# Designing a minibinder against a desulfoferrodoxin family protein

The target is a desulfoferrodoxin family protein from Eubacteriales.

Target sequence: MNLYFCSHCGNVVTKLTDSGVPLICCGQPMTLLEPGSTDGAVEKHIPVVQQGNRWIILNIGSSPHPMTEAHSILWVLLETEHGFYLRHLSPGSDPQADFLLPCGESPIAAYACCNLHGLWKTTAISRSDTLC

Starting binder sequence: FEEKGLAIIINEKKDELIVKAGDKEVRYSGWKVISMEYFPSPDPNKITFAVALESKDGEILALRISRRLNKKGKLEVVIFDVNTGEAIKLPVDN

Every structure and outcome here is a computed prediction, not an experimental measurement.

## Step 1: Ile34 to Glu and Ala50 to Tyr

Binder Ile34 grazes target Arg54, and binder Ala50 rests on target Trp55. Would swapping in Glu and Tyr, respectively, make a stronger or a weaker candidate?

Stronger, the prediction says, and this becomes the running best. Glu34 forms a salt bridge with target Arg54. Tyr50 lies against target Trp55, Ile57 and Asp98, hydrogen bonding to Gln96 and Asp98. Charge pairing and fuller packing may both help, though their effects cannot be separated.

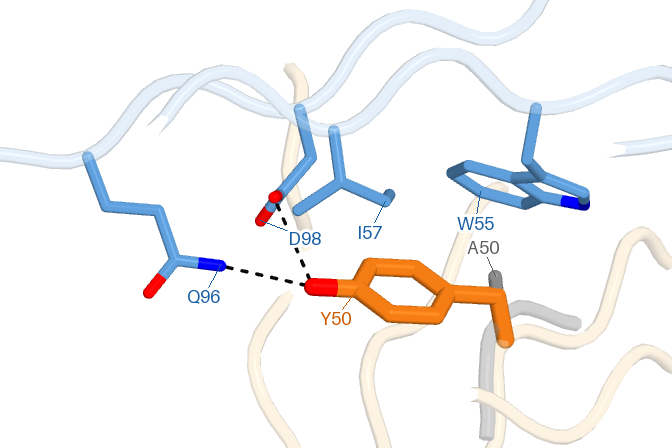
Ala50 to Tyr, with the old side chain gray, the new one orange, and target Trp55, Ile57, Gln96 and Asp98 blue. Each close-up shows one of several predicted models, with close polar atoms joined by dashes; the text follows the consensus of the predictions, so the two can differ.

## Step 2: Val82 to Tyr

Binder Val82 touches target Trp55 and Asp98 and makes a backbone hydrogen bond to target Arg87. Does Tyr here reduce binding?

Yes, predicted binding falls, so Val stays. Tyr82 hydrogen bonds to target Asp98, but the Arg87 bond disappears, as do binder Tyr50's hydrogen bonds and that from binder Ser35 to target Trp55. The large ring probably disturbs its neighbors.

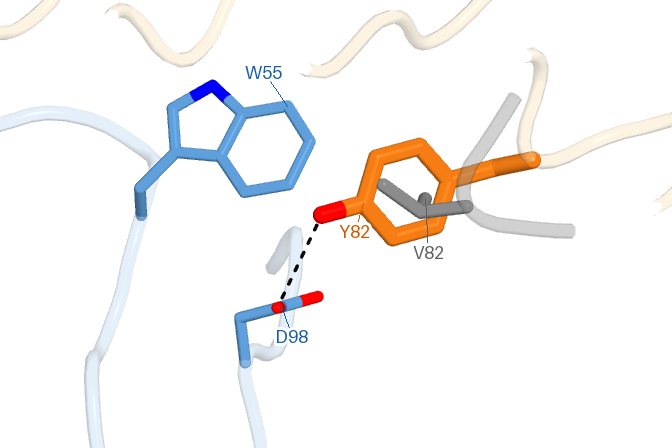
Val82 to Tyr beside target Trp55 and Asp98, with the old binder overlaid on the new pose.

## Step 3: Ala52 to Val

Binder Ala52 sits against target Leu100. With Val here, does the binder attach better?

No, it is predicted to attach far less well, and the swap is dropped. Val52 also reaches target Trp55, but binder Ala62 leaves target Leu100, and binder Ser35 and Val82 lose their hydrogen bonds. There appears to be little room for a branched side chain.

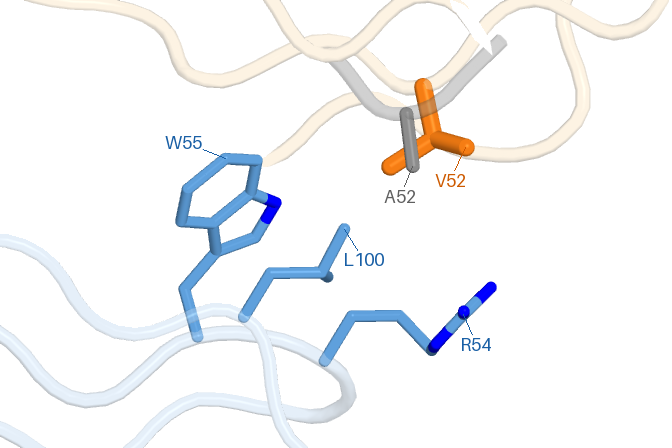
Ala52 to Val near target Arg54, Trp55 and Leu100.

## Step 4: Ala52 to Thr

The same binder alanine, next to target Leu100, now becomes Thr. Where does this variant stand relative to the running best?

Far behind in predicted binding, so Ala remains. No reliable bound arrangement emerges. Thr is shaped much like Val but is polar, which suggests that their shared bulk is the trouble.

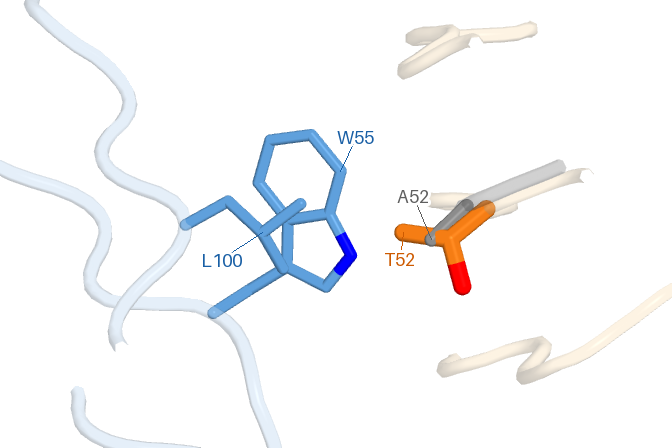
Ala52 to Thr beside target Trp55 and Leu100.

## Step 5: Glu37 to Tyr and Arg64 to Glu

Binder Glu37 touches target Gly52, Asn53 and Trp55 and hydrogen bonds to the backbone of Asn53 and Arg54. Binder Arg64 pairs with target Asp98. Would Tyr37 with Glu64 be a stronger or a weaker candidate?

Much weaker, as modelled, and neither swap is kept. The binder's placement becomes uncertain. Losing the carboxylate that holds the target loop could be responsible, as could putting a negative charge near target Asp98.

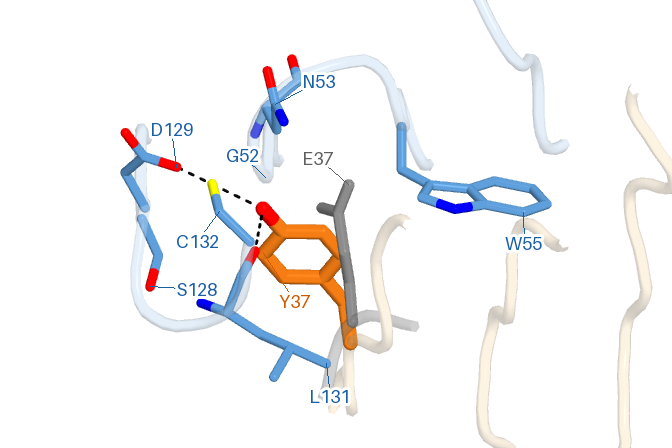
Glu37 to Tyr, with target residues including Gly52, Asn53 and Trp55.

## Step 6: Lys72 to Asp

Binder Lys72 lies in a loop without lasting target contact. Does reversing its charge with Asp reduce binding?

No, predicted binding holds about level, and the running best keeps Lys. Asp72 also stays clear of the target, which probably explains why the charge matters so little.

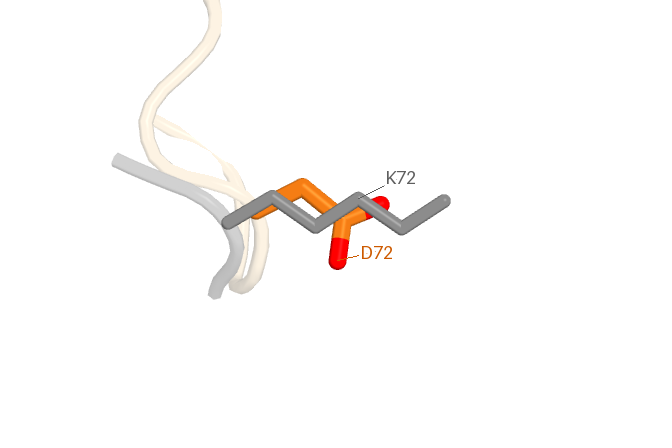
Lys72 to Asp, with no target residue close enough to draw.

## Step 7: Glu34 to Arg and Tyr50 to Phe

Binder Glu34 pairs with target Arg54, while binder Tyr50 covers target Trp55 and Ile57 and hydrogen bonds to Gln96 and Asp98. Does the binder attach better with Arg34 and Phe50?

No, predicted attachment is far poorer, and both swaps are discarded. The modelled complex is too uncertain to read contacts from. Arg34 may repel target Arg54, and Phe lacks tyrosine's hydrogen-bonding hydroxyl. Either could contribute.

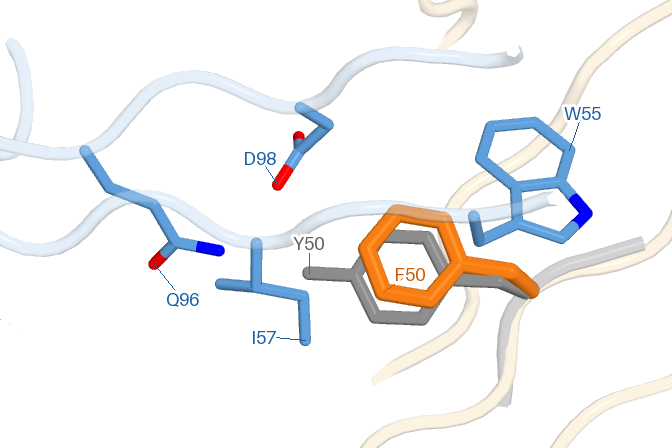
Tyr50 to Phe among target Trp55, Ile57, Gln96 and Asp98.

## Step 8: Phe1 to Gln and Leu63 to Tyr

Binder Phe1 has no consistent target partner, and binder Leu63 only brushes target Trp55. Where do Gln1 and Tyr63 leave the design?

Ahead of the running best in predicted binding, so both carry forward. Gln1 remains unengaged and Tyr63 still only skims target Trp55. The contacts do not explain the gain or show which swap matters.

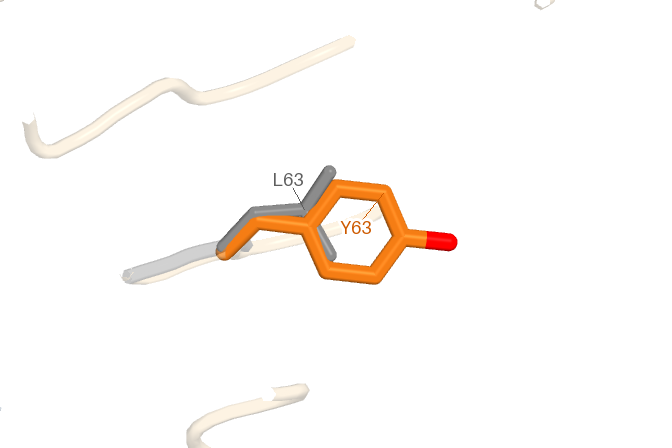
Leu63 to Tyr, with no target residue near enough to show.

## Step 9: Thr48 to Ser

Binder Thr48 shares a strand with Tyr50 but does not steadily touch the target. Would Ser make a stronger or a weaker candidate?

Stronger, by prediction, and it joins the running best. Ser48 finds no target partner either, but binder Pro40 gains a backbone hydrogen bond to target Gln50, and binder Pro42 settles against target Asn59 and Pro64. Binder Tyr50 loses its hydrogen bond to target Asp98. Removing a methyl group may let the nearby binder loop sit closer.

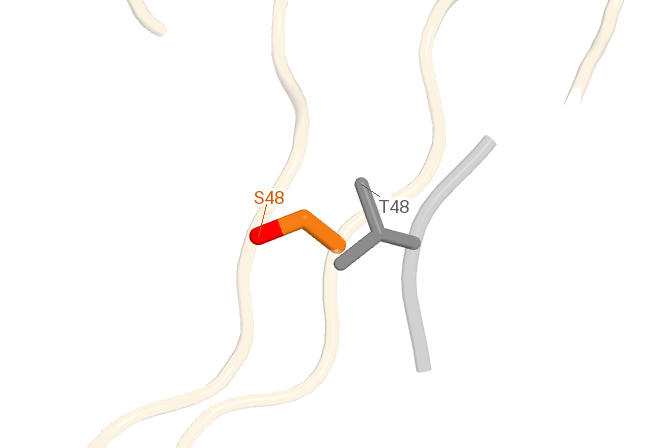
Thr48 to Ser, with no target residue within drawing range.

## Step 10: Ala62 to Tyr and Arg68 to His

Binder Ala62 nestles against target Trp55 and Leu100, and binder Arg68 forms a salt bridge with target Asp94. Do Tyr62 and His68 reduce binding?

Yes, predicted binding drops sharply, and neither is retained. Tyr62 keeps alanine's partners, but His68 loses the salt bridge. Binder Ser35 loses its hold on target Arg54 and Trp55, and binder Glu37 slips off Trp55. Crowding, the lost charge pair or both may be responsible.

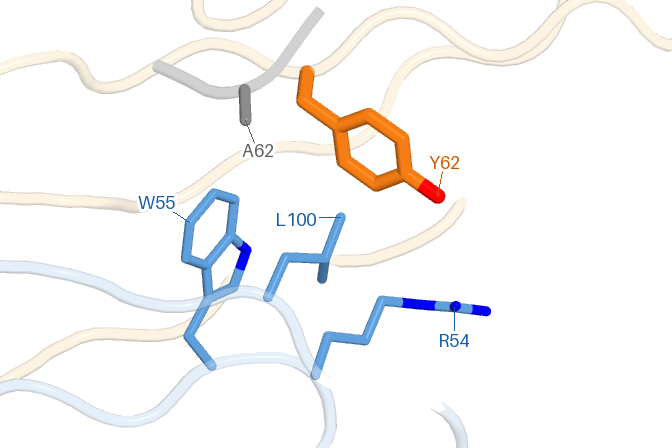
Ala62 to Tyr near target Arg54, Trp55 and Leu100.

## Step 11: Glu37 to Phe and Phe39 to Asp

Binder Glu37 holds the backbone of target Asn53 and Arg54, while binder Phe39 spreads over target Gln50, Gln51, Gly52, Trp55 and Ile57. Does the binder attach better with Phe37 and Asp39?

No, it is expected to attach much less well, so the running best stands. Phe37 touches target Gly52, Trp55 and Ile57 but loses the hydrogen bonds, and Asp39 hardly reaches target Gln50. The acid and the ring apparently cannot trade places.

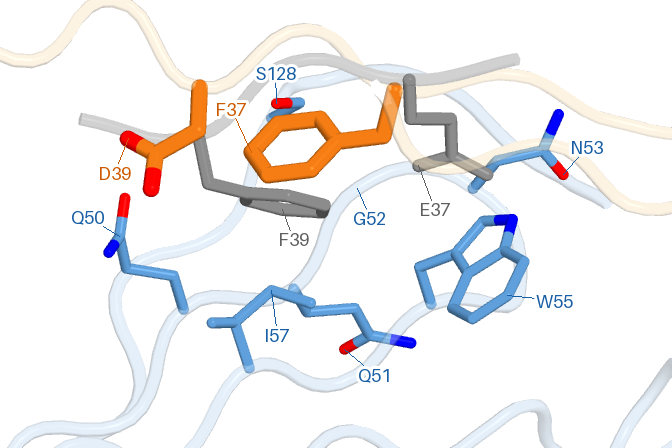
Glu37 to Phe and Phe39 to Asp, with target residues including Gln50, Gly52, Asn53, Trp55 and Ile57.

## Step 12: Phe39 to Asn and Arg64 to Lys

Binder Phe39 covers the patch around target Trp55 and Ile57. Binder Arg64 now forms salt bridges with target Asp94 and Asp98 and a hydrogen bond with Gln96. Where does a variant with Asn39 and Lys64 stand?

Far behind the running best in computed binding, and it is set aside. Asn39 just grazes target Ile57, and Lys64 scarcely meets target Gln96 and Asp98. Asn probably offers too little nonpolar surface, while Lys keeps the charge without arginine's broad hydrogen-bonding tip. Their shares of the loss are unknown.

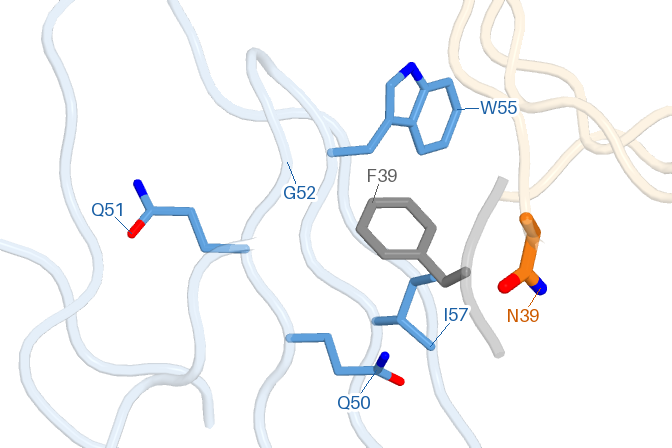
Phe39 to Asn beside target Gln50, Gln51, Gly52, Trp55 and Ile57.

## Step 13: Tyr50 to Trp and Asn83 to His

Binder Tyr50 lies on target Trp55, Ile57 and Asp98 and hydrogen bonds to Gln96. Binder Asn83 lightly touches target Arg87. Would Trp50 with His83 be a stronger or a weaker candidate?

Neither; it is predicted to be about equivalent, and the running best is unchanged. Trp50 covers the same residues and hydrogen bonds to target Asp98 instead. His83 has no stable contact, and binder Pro42 and Ala62 lose some packing. Another ring that donates a hydrogen bond seems a workable substitute.

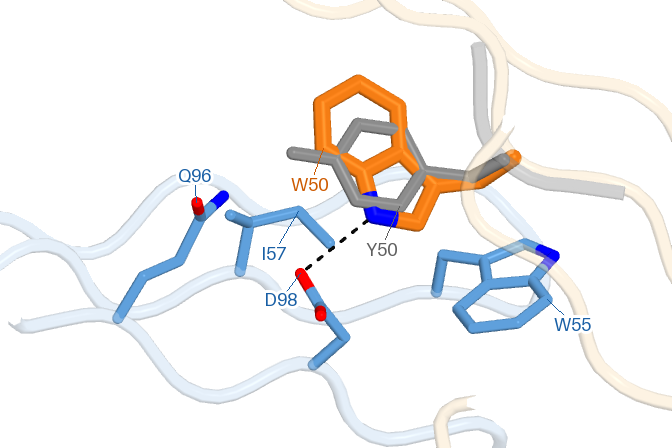
Tyr50 to Trp among target Trp55, Ile57, Gln96 and Asp98.

## Step 14: Ser35 to Ile and Pro40 to Asp

Binder Ser35 touches target Arg54 and hydrogen bonds to Trp55, and binder Pro40 makes a backbone hydrogen bond to target Gln50. Do Ile35 and Asp40 reduce binding?

Yes, modelled binding weakens, so both are dropped. Asp40 keeps the backbone bond and Ile35 still meets target Arg54, but its bond to Trp55 is gone. Binder Glu37 and Tyr50 gain backbone hydrogen bonds with target Trp55, evidently without compensating. The cost may lie in losing serine's hydroxyl or proline's rigidity.

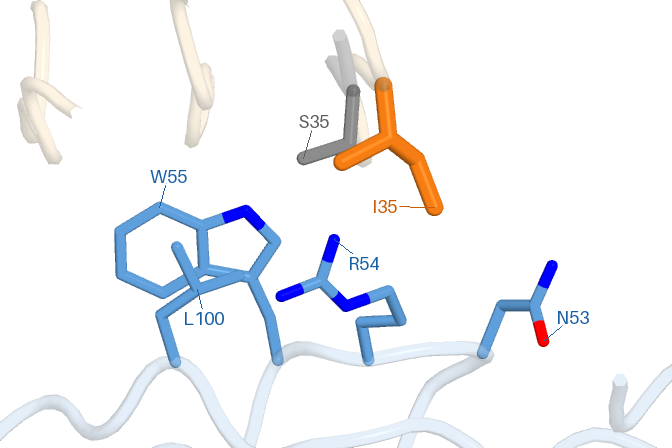
Ser35 to Ile near target Asn53, Arg54, Trp55 and Leu100.

## Step 15: Glu37 to Arg and Tyr50 to Phe

Binder Glu37 grips the target loop at Asn53 and Arg54, and binder Tyr50 rests on target Trp55 while hydrogen bonding to Gln96. Does the binder attach better with Arg37 and Phe50?

No, it attaches far less well in the prediction, and neither swap survives. No dependable binding position is found. Arg is probably a poor partner for backbone groups that suit a carboxylate, though the missing hydroxyl could matter too.

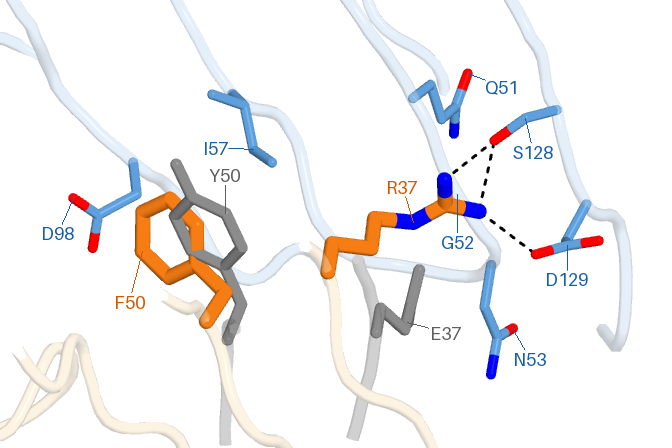
Glu37 to Arg and Tyr50 to Phe, with target residues including Gly52, Asn53, Ile57 and Asp98.

## Step 16: Lys46 to Arg and Ile60 to Gln

Binder Lys46 forms a salt bridge with target Asp94, and binder Ile60 just reaches target Leu100. Where do Arg46 and Gln60 put the design?

About level with the running best in predicted binding, and they are not adopted. Arg46 preserves the salt bridge, suggesting that either positive residue serves. Gln60 leans on target Leu100 without evident benefit.

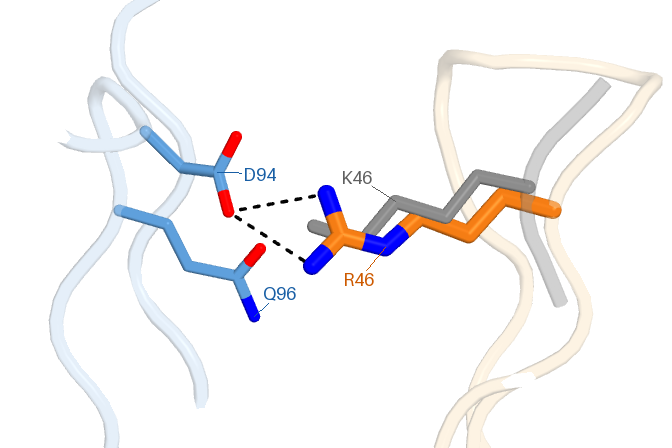
Lys46 to Arg beside target Asp94 and Gln96.

## What does this target want from a binder?

The overall best design comes from step 9 and is predicted to bind far better than the start. It carries Phe1 to Gln, Ile34 to Glu, Thr48 to Ser, Ala50 to Tyr and Leu63 to Tyr.

Final binder sequence: QEEKGLAIIINEKKDELIVKAGDKEVRYSGWKVESMEYFPSPDPNKISFYVALESKDGEILAYRISRRLNKKGKLEVVIFDVNTGEAIKLPVDN

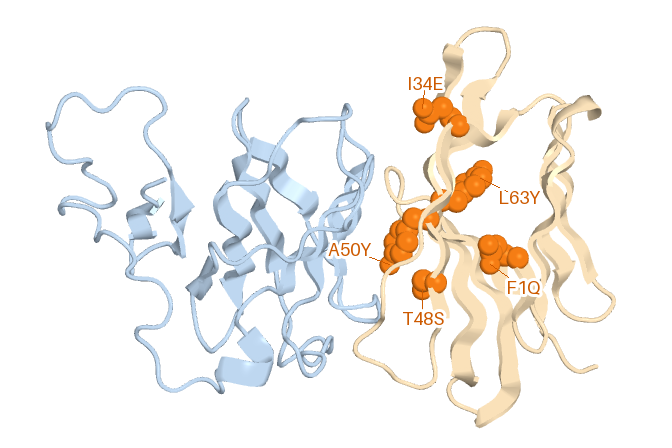
The final complex, with the target pale blue, the binder pale orange and the side chains that differ from the start as orange spheres.

The predictions favor aromatic cover for target Trp55 and Ile57, supplied by binder Phe39 and by Tyr, or possibly Trp, at binder position 50. Nearby, they favor compact side chains: binder Ala52 and Ala62 against target Leu100, and binder Val82 against target Trp55 and Asp98. Binder Ser48 is preferred to Thr, apparently through an indirect effect.

Around this core, they favor matched polar groups. Binder Glu34 pairs with target Arg54, binder Ser35 hydrogen bonds to target Trp55, and binder Glu37 holds the target loop's backbone. Binder Lys46, Arg64 and Arg68 face the acidic patch formed by target Asp94 and Asp98.

The clearest things to avoid in the binder are Val or Thr at 52 and Tyr at 82, each tested alone. The predictions also disfavor reversing the charge at 34, replacing Glu37 or Arg64, putting a small polar residue at 39, enlarging Ser35 or Ala62, and giving up Pro40, Arg68 or the hydroxyl of Tyr50. Those warnings come from paired swaps, so each individual cost remains uncertain.